User: The target is the OBG-type G domain of the GTPase Obg from Wolbachia pipientis wMel.

Target sequence: SDVGIIGMPNAGKSKFLTRCSNSDTKVGDYPFTTVRPHLGMVKVDDSEVVIADIPGIITDAHLGVGLGHKFLKHIERCQILLHLIDVTHDDVVLAYSCIHNELELYNSDLVEKEEIVVLNKCDLLREAEILEKKNHLANYLNKEVLCLSINGDLQPILRLLSEKLKKSNS

Starting antibody Fv, with heavy (HC) and light (LC) chains each numbered sequentially: VH: EVQLVQSGAEVKKPGSSVKVSCKASGYRFLVSAISWVRQAPGQGLEWMGEIIIFSGRTYYAQKFQGRVTITADESTSTAYMELSSLRSEDTAVYYCARKDLIRRSILYWGQGTLVTVSS VL: NFMLTQPHSVSESPGKTVTISCTRSSGSIGKNYVQWYQQRPGSAPTTVIYRYNQRPSGVPDRFSGSIDSSSNSASLTISGLKTEDEADYYCQSQESGTRQLVFGGGTKLTVL

Reply: All structures and outcomes discussed here are computed predictions, plausible but unverified by measurement.

User: In the first round, what happens to binding if we go with glycine in place of HC Arg103?

Reply: Predicted binding gets weaker, so the starting design remains the running best. This CDR-H3 arginine only grazes target Tyr140, yet with glycine the antibody cannot be placed reliably. So light a contact hardly explains the loss; glycine may make the loop too flexible.

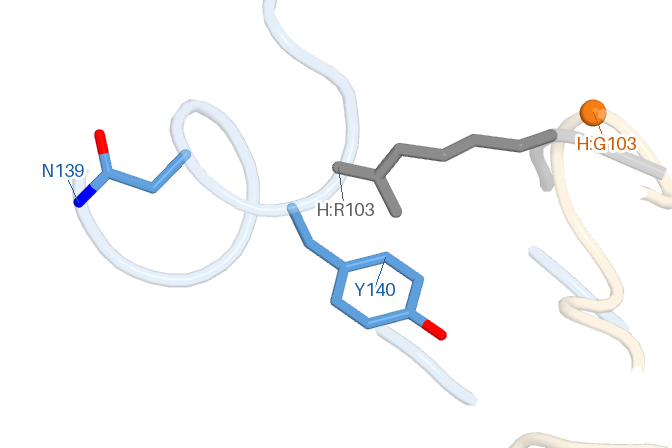
Glycine in place of HC Arg103, overlaid on the earlier pose near target Asn139 and Tyr140, with the old side chain gray, the new residue orange and target residues blue. Here and below, any dashes link polar atoms that lie close in one sampled model; a bond that most other predictions lack is treated as absent in the text.

User: Tell me if aspartate in place of HC Arg104 compromises binding.

Reply: Yes, modelled binding is compromised, and arginine stays. From CDR-H3 it forms a salt bridge with target Glu112 and rests against target Glu104 and Val111. The variant has no dependable pose, probably because aspartate brings a negative charge between glutamates.

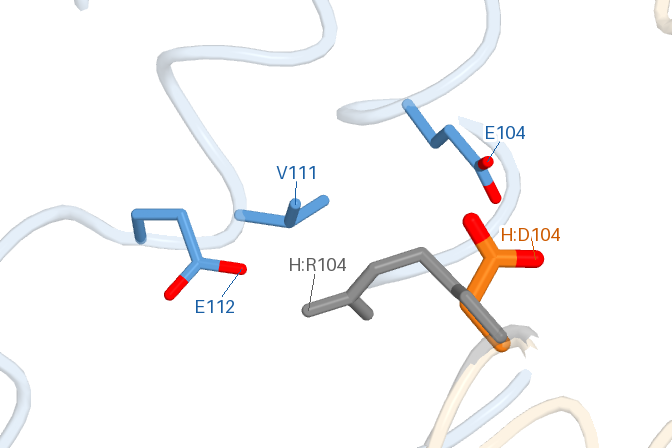
Aspartate in place of HC Arg104, overlaid on the earlier pose beside target Glu104, Val111 and Glu112.

User: If isoleucine were put in place of HC Arg57, would binding to the target suffer?

Reply: Yes, binding is expected to suffer, so the replacement is dropped. This CDR-H2 arginine just brushes target Glu102 and Leu105, and isoleucine leaves the docking uncertain. Opposite charges attract even without close contact, which may be what is lost.

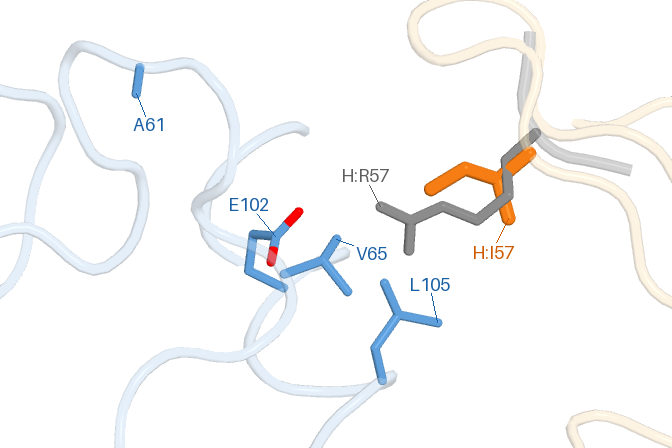
Isoleucine in place of HC Arg57, near target Glu102 and Leu105.

User: What happens if we go with aspartate in place of HC Val31 and tyrosine in place of HC Phe54?

Reply: Computed binding weakens, and the pair is set aside. HC Val31 in CDR-H1 lies against target Val93 and Tyr140, while HC Phe54 in CDR-H2 covers target Leu94, Cys98 and Asn101. Both positions become more polar, but no trustworthy pose emerges, and this round cannot separate their effects.

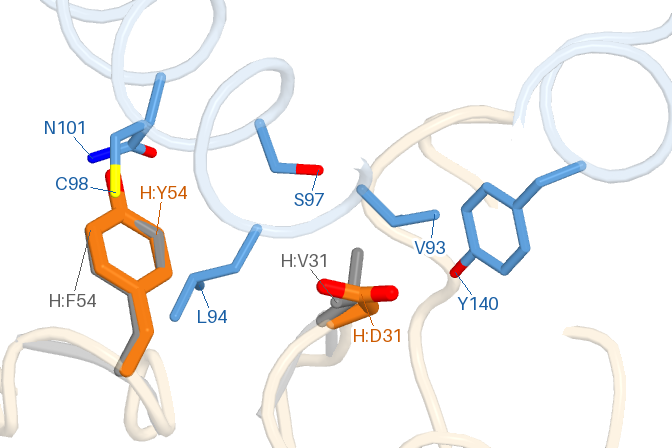
Aspartate in place of HC Val31 and tyrosine in place of HC Phe54, overlaid on the earlier pose by target Val93, Leu94, Cys98, Asn101 and Tyr140.

User: Tell me if glutamate in place of LC Arg99 compromises binding.

Reply: Yes, it is predicted to, so the running best is unchanged. The CDR-L3 arginine pairs with target Glu104 and leans on target Leu105. Reversing its charge likely turns attraction into repulsion, though the variant's own contacts are unresolved.

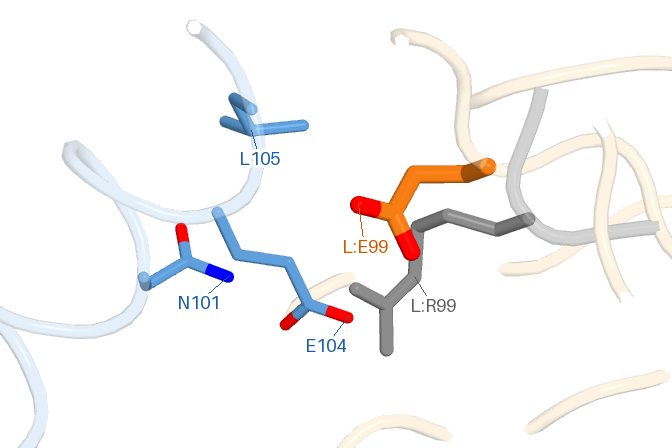
Glutamate in place of LC Arg99, near target Asn101, Glu104 and Leu105.

User: If tyrosine in place of HC Phe54 were the only replacement, would binding suffer?

Reply: No, predicted binding would actually improve, making this the running best. The ring keeps its contacts with target Leu94, Cys98 and Asn101, and tyrosine adds a hydrogen bond to that asparagine, a plausible source of the gain. This points to aspartate at HC position 31 as the problem in the earlier pair.

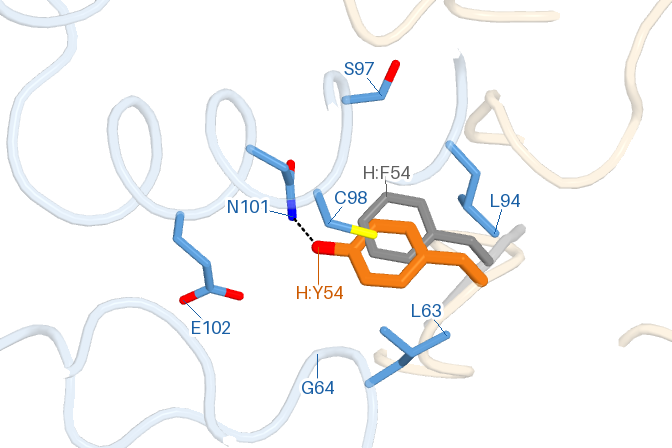
Tyrosine in place of HC Phe54, beside target Leu94, Cys98 and Asn101.

User: What happens with asparagine in place of HC Arg28 and aspartate in place of HC Val31?

Reply: Modelled binding gets much weaker, and the pair is discarded. HC Arg28 in CDR-H1 has a salt bridge to target Asp91, a hydrogen bond to target His136 and contact with target Val93. HC Val31 sits against target Val93 and Leu94 in the running best. The variant finds no convincing placement, perhaps because the loop loses a positive charge and gains a negative one near target Asp91.

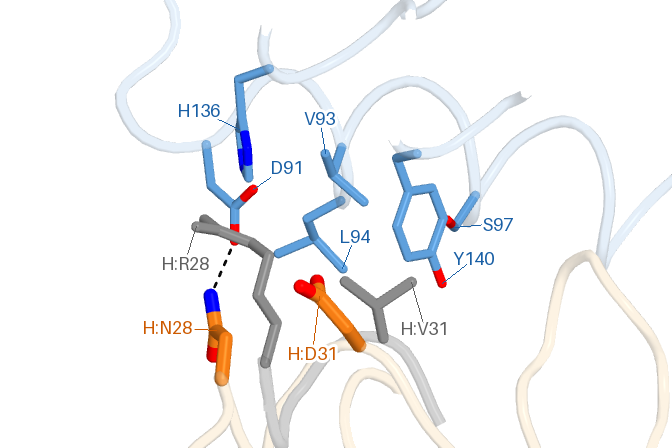
Asparagine in place of HC Arg28 and aspartate in place of HC Val31, near target Asp91, Val93, Leu94 and His136.

User: Tell me if phenylalanine in place of HC Val31 compromises binding.

Reply: Yes, severely in the prediction, so it is not kept. Valine fits against target Val93 and Leu94, whereas phenylalanine leaves the binding mode in doubt. Both are hydrophobic, so the broad, rigid ring may be the wrong shape.

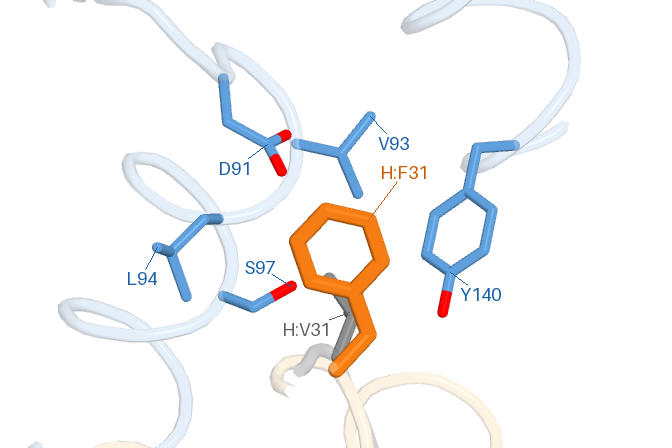
Phenylalanine in place of HC Val31, near target Val93, Leu94 and Tyr140.

User: If arginine were put in place of HC Val31, would binding suffer?

Reply: No, it is expected to improve, and this becomes the running best. Arginine retains contact with target Val93, loses that with target Leu94, and adds a salt bridge to target Asp91. It also takes over the hydrogen bond to target His136 from HC Arg28. Elsewhere, HC Tyr59 meets target Leu105, and LC Gln94 gains a hydrogen bond to target Glu104. A flexible side chain can apparently cross the hydrophobic patch and deliver a positive charge to its acidic edge.

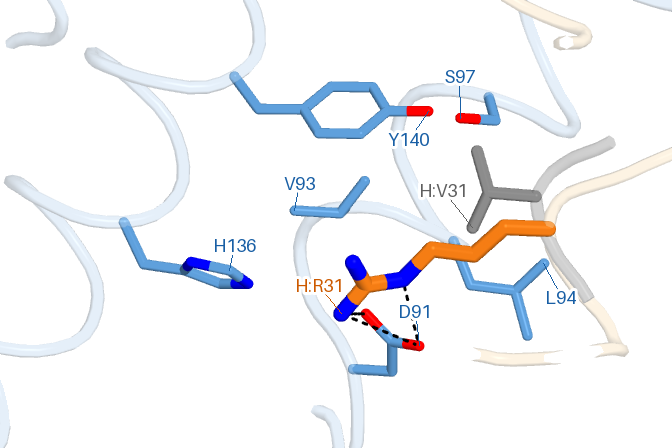
Arginine in place of HC Val31, beside target Asp91, Val93 and His136.

User: What happens if we go with valine in place of HC Ile102?

Reply: Nothing really; predicted binding is roughly unchanged, and the running best keeps isoleucine. At this CDR-H3 position, valine still reaches target Tyr96, Ser97 and Tyr140, but no longer target His100 or Leu141, suggesting those contacts are dispensable. Meanwhile, HC Arg31 gains contact with target Leu94 and loses its hydrogen bond to target His136.

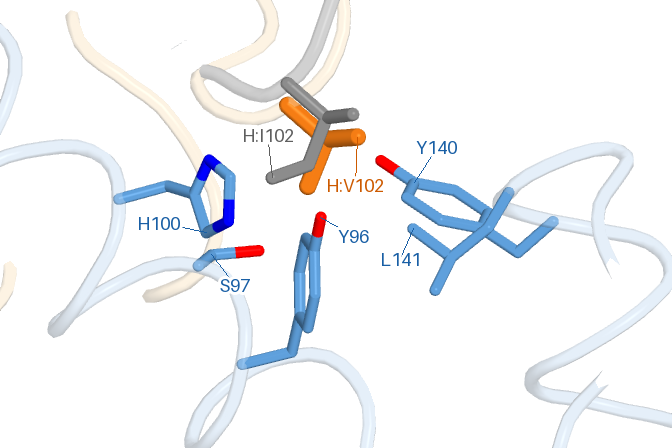
Valine in place of HC Ile102, among target Tyr96, Ser97, His100, Tyr140 and Leu141.

User: Tell me if tyrosines in place of HC Arg57 and LC Lys31 compromise binding.

Reply: Yes, computed binding falls sharply, and neither is retained. LC Lys31 in CDR-L1 forms a salt bridge with target Asp109, while HC Arg57 only skims target Leu105. The tyrosines cannot be located with any certainty. Removing two positive charges facing an acidic surface is a likely cause, but the share of each is unknown.

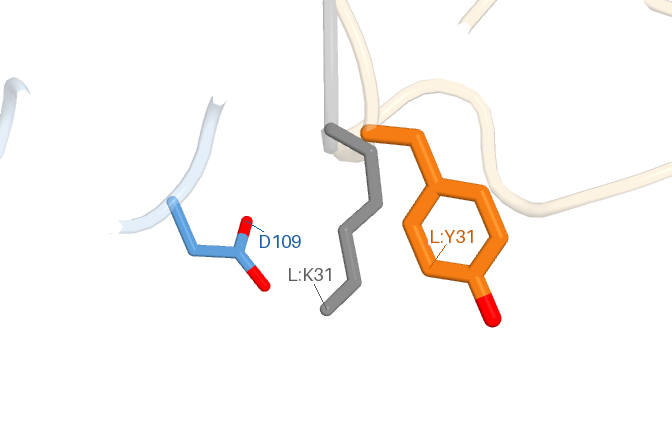
Tyrosine in place of LC Lys31, overlaid on the earlier pose beside target Asp109.

User: If we put asparagine in place of HC Arg28 and valine in place of HC Ile102, would binding suffer?

Reply: No, modelled binding would improve, and both enter the running best. Asparagine swaps the salt bridge to target Asp91 for a hydrogen bond, and valine again keeps target Tyr96, Ser97 and Tyr140 while releasing target His100 and Leu141. HC Arg31 gains contact with target Leu94, and HC Tyr54 hydrogen-bonds to the backbone of target Cys98. HC Ile52 replaces HC Tyr59 against target Leu105, and HC Arg104 loses touch with target Val111.

Valine alone is about neutral, so the gain seems to need asparagine, possibly with valine's help. Unlike in the earlier round with asparagine, HC Arg31 now pairs with target Asp91, perhaps making a second arginine redundant.

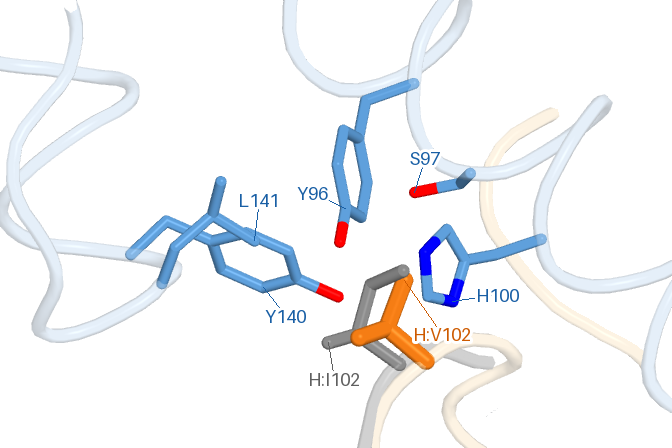
Valine in place of HC Ile102, with target Tyr96, Ser97, His100, Tyr140 and Leu141.

User: What happens with glutamate in place of HC Arg31 and proline in place of HC Leu101?

Reply: Predicted binding gets far weaker, so both are rejected. The arginine pairs with target Asp91 and lies along target Val93 and Leu94; the CDR-H3 leucine contacts target Asn101. No credible complex results. Glutamate may repel the aspartate and proline may distort the loop, and either could dominate.

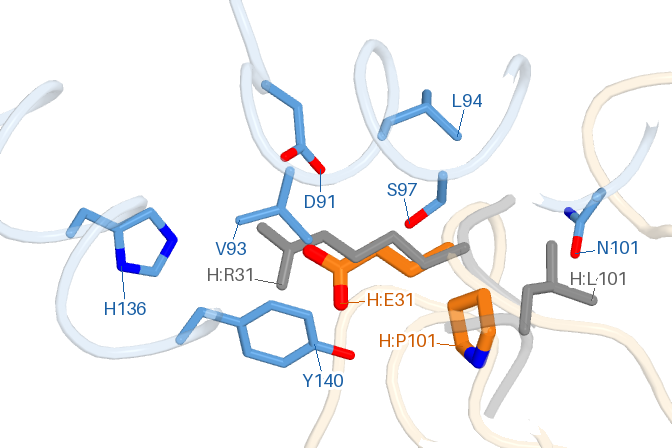
Glutamate in place of HC Arg31 and proline in place of HC Leu101, near target Asp91, Val93, Leu94 and Asn101.

User: Tell me if phenylalanine in place of HC Val102 compromises binding.

Reply: Yes, modelled binding is compromised, and valine stays. The ring keeps target Tyr96 and Tyr140 and reaches target Leu141, but gives up target Ser97. Both valine and isoleucine contact that serine, so a branched aliphatic side chain probably fits better.

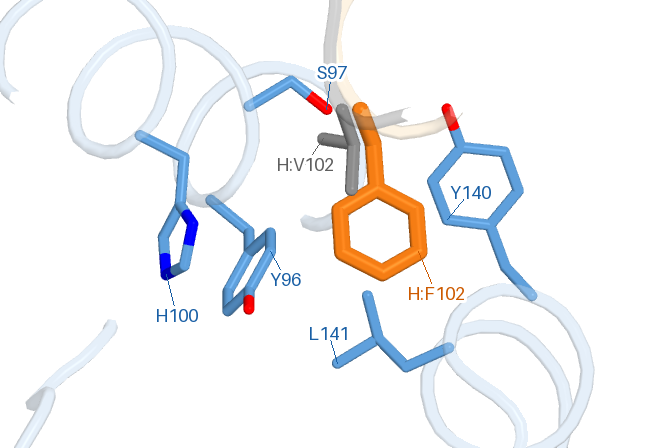
Phenylalanine in place of HC Val102, among target Tyr96, Ser97, Tyr140 and Leu141.

User: Which design is best overall?

Reply: The one with HC Asn28, Arg31, Tyr54 and Val102 and an unchanged LC. It is predicted to bind far better than the start, with a confidently modelled interface.

Its sequence: VH: EVQLVQSGAEVKKPGSSVKVSCKASGYNFLRSAISWVRQAPGQGLEWMGEIIIYSGRTYYAQKFQGRVTITADESTSTAYMELSSLRSEDTAVYYCARKDLVRRSILYWGQGTLVTVSS VL: NFMLTQPHSVSESPGKTVTISCTRSSGSIGKNYVQWYQQRPGSAPTTVIYRYNQRPSGVPDRFSGSIDSSSNSASLTISGLKTEDEADYYCQSQESGTRQLVFGGGTKLTVL

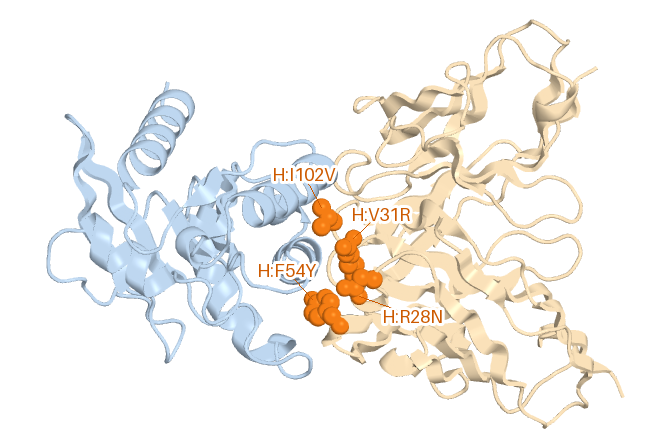
The whole final complex, with the target pale blue, the binder pale orange and side chains that differ from the start as orange spheres.

User: What does this target want from a binder?

Reply: The predictions favor positive side chains facing its acidic residues: HC Arg31 at target Asp91, HC Arg104 at target Glu112, LC Arg99 at target Glu104, and HC Arg57, which forms a salt bridge with target Glu102 in the final model. LC Lys31 at target Asp109 probably belongs with them, though it is never changed alone.

They also favor tyrosine at HC position 54, combining ring contact with hydrogen bonding around target Cys98 and Asn101, and valine or isoleucine at HC position 102, against target Tyr96, Ser97 and Tyr140. Neutral, polar asparagine suits HC position 28 alongside HC Arg31 and Val102.

They argue against acidic residues at HC positions 31 and 104 or LC position 99, phenylalanine at HC positions 31 or 102, glycine at HC position 103, and removing the charge at HC position 57.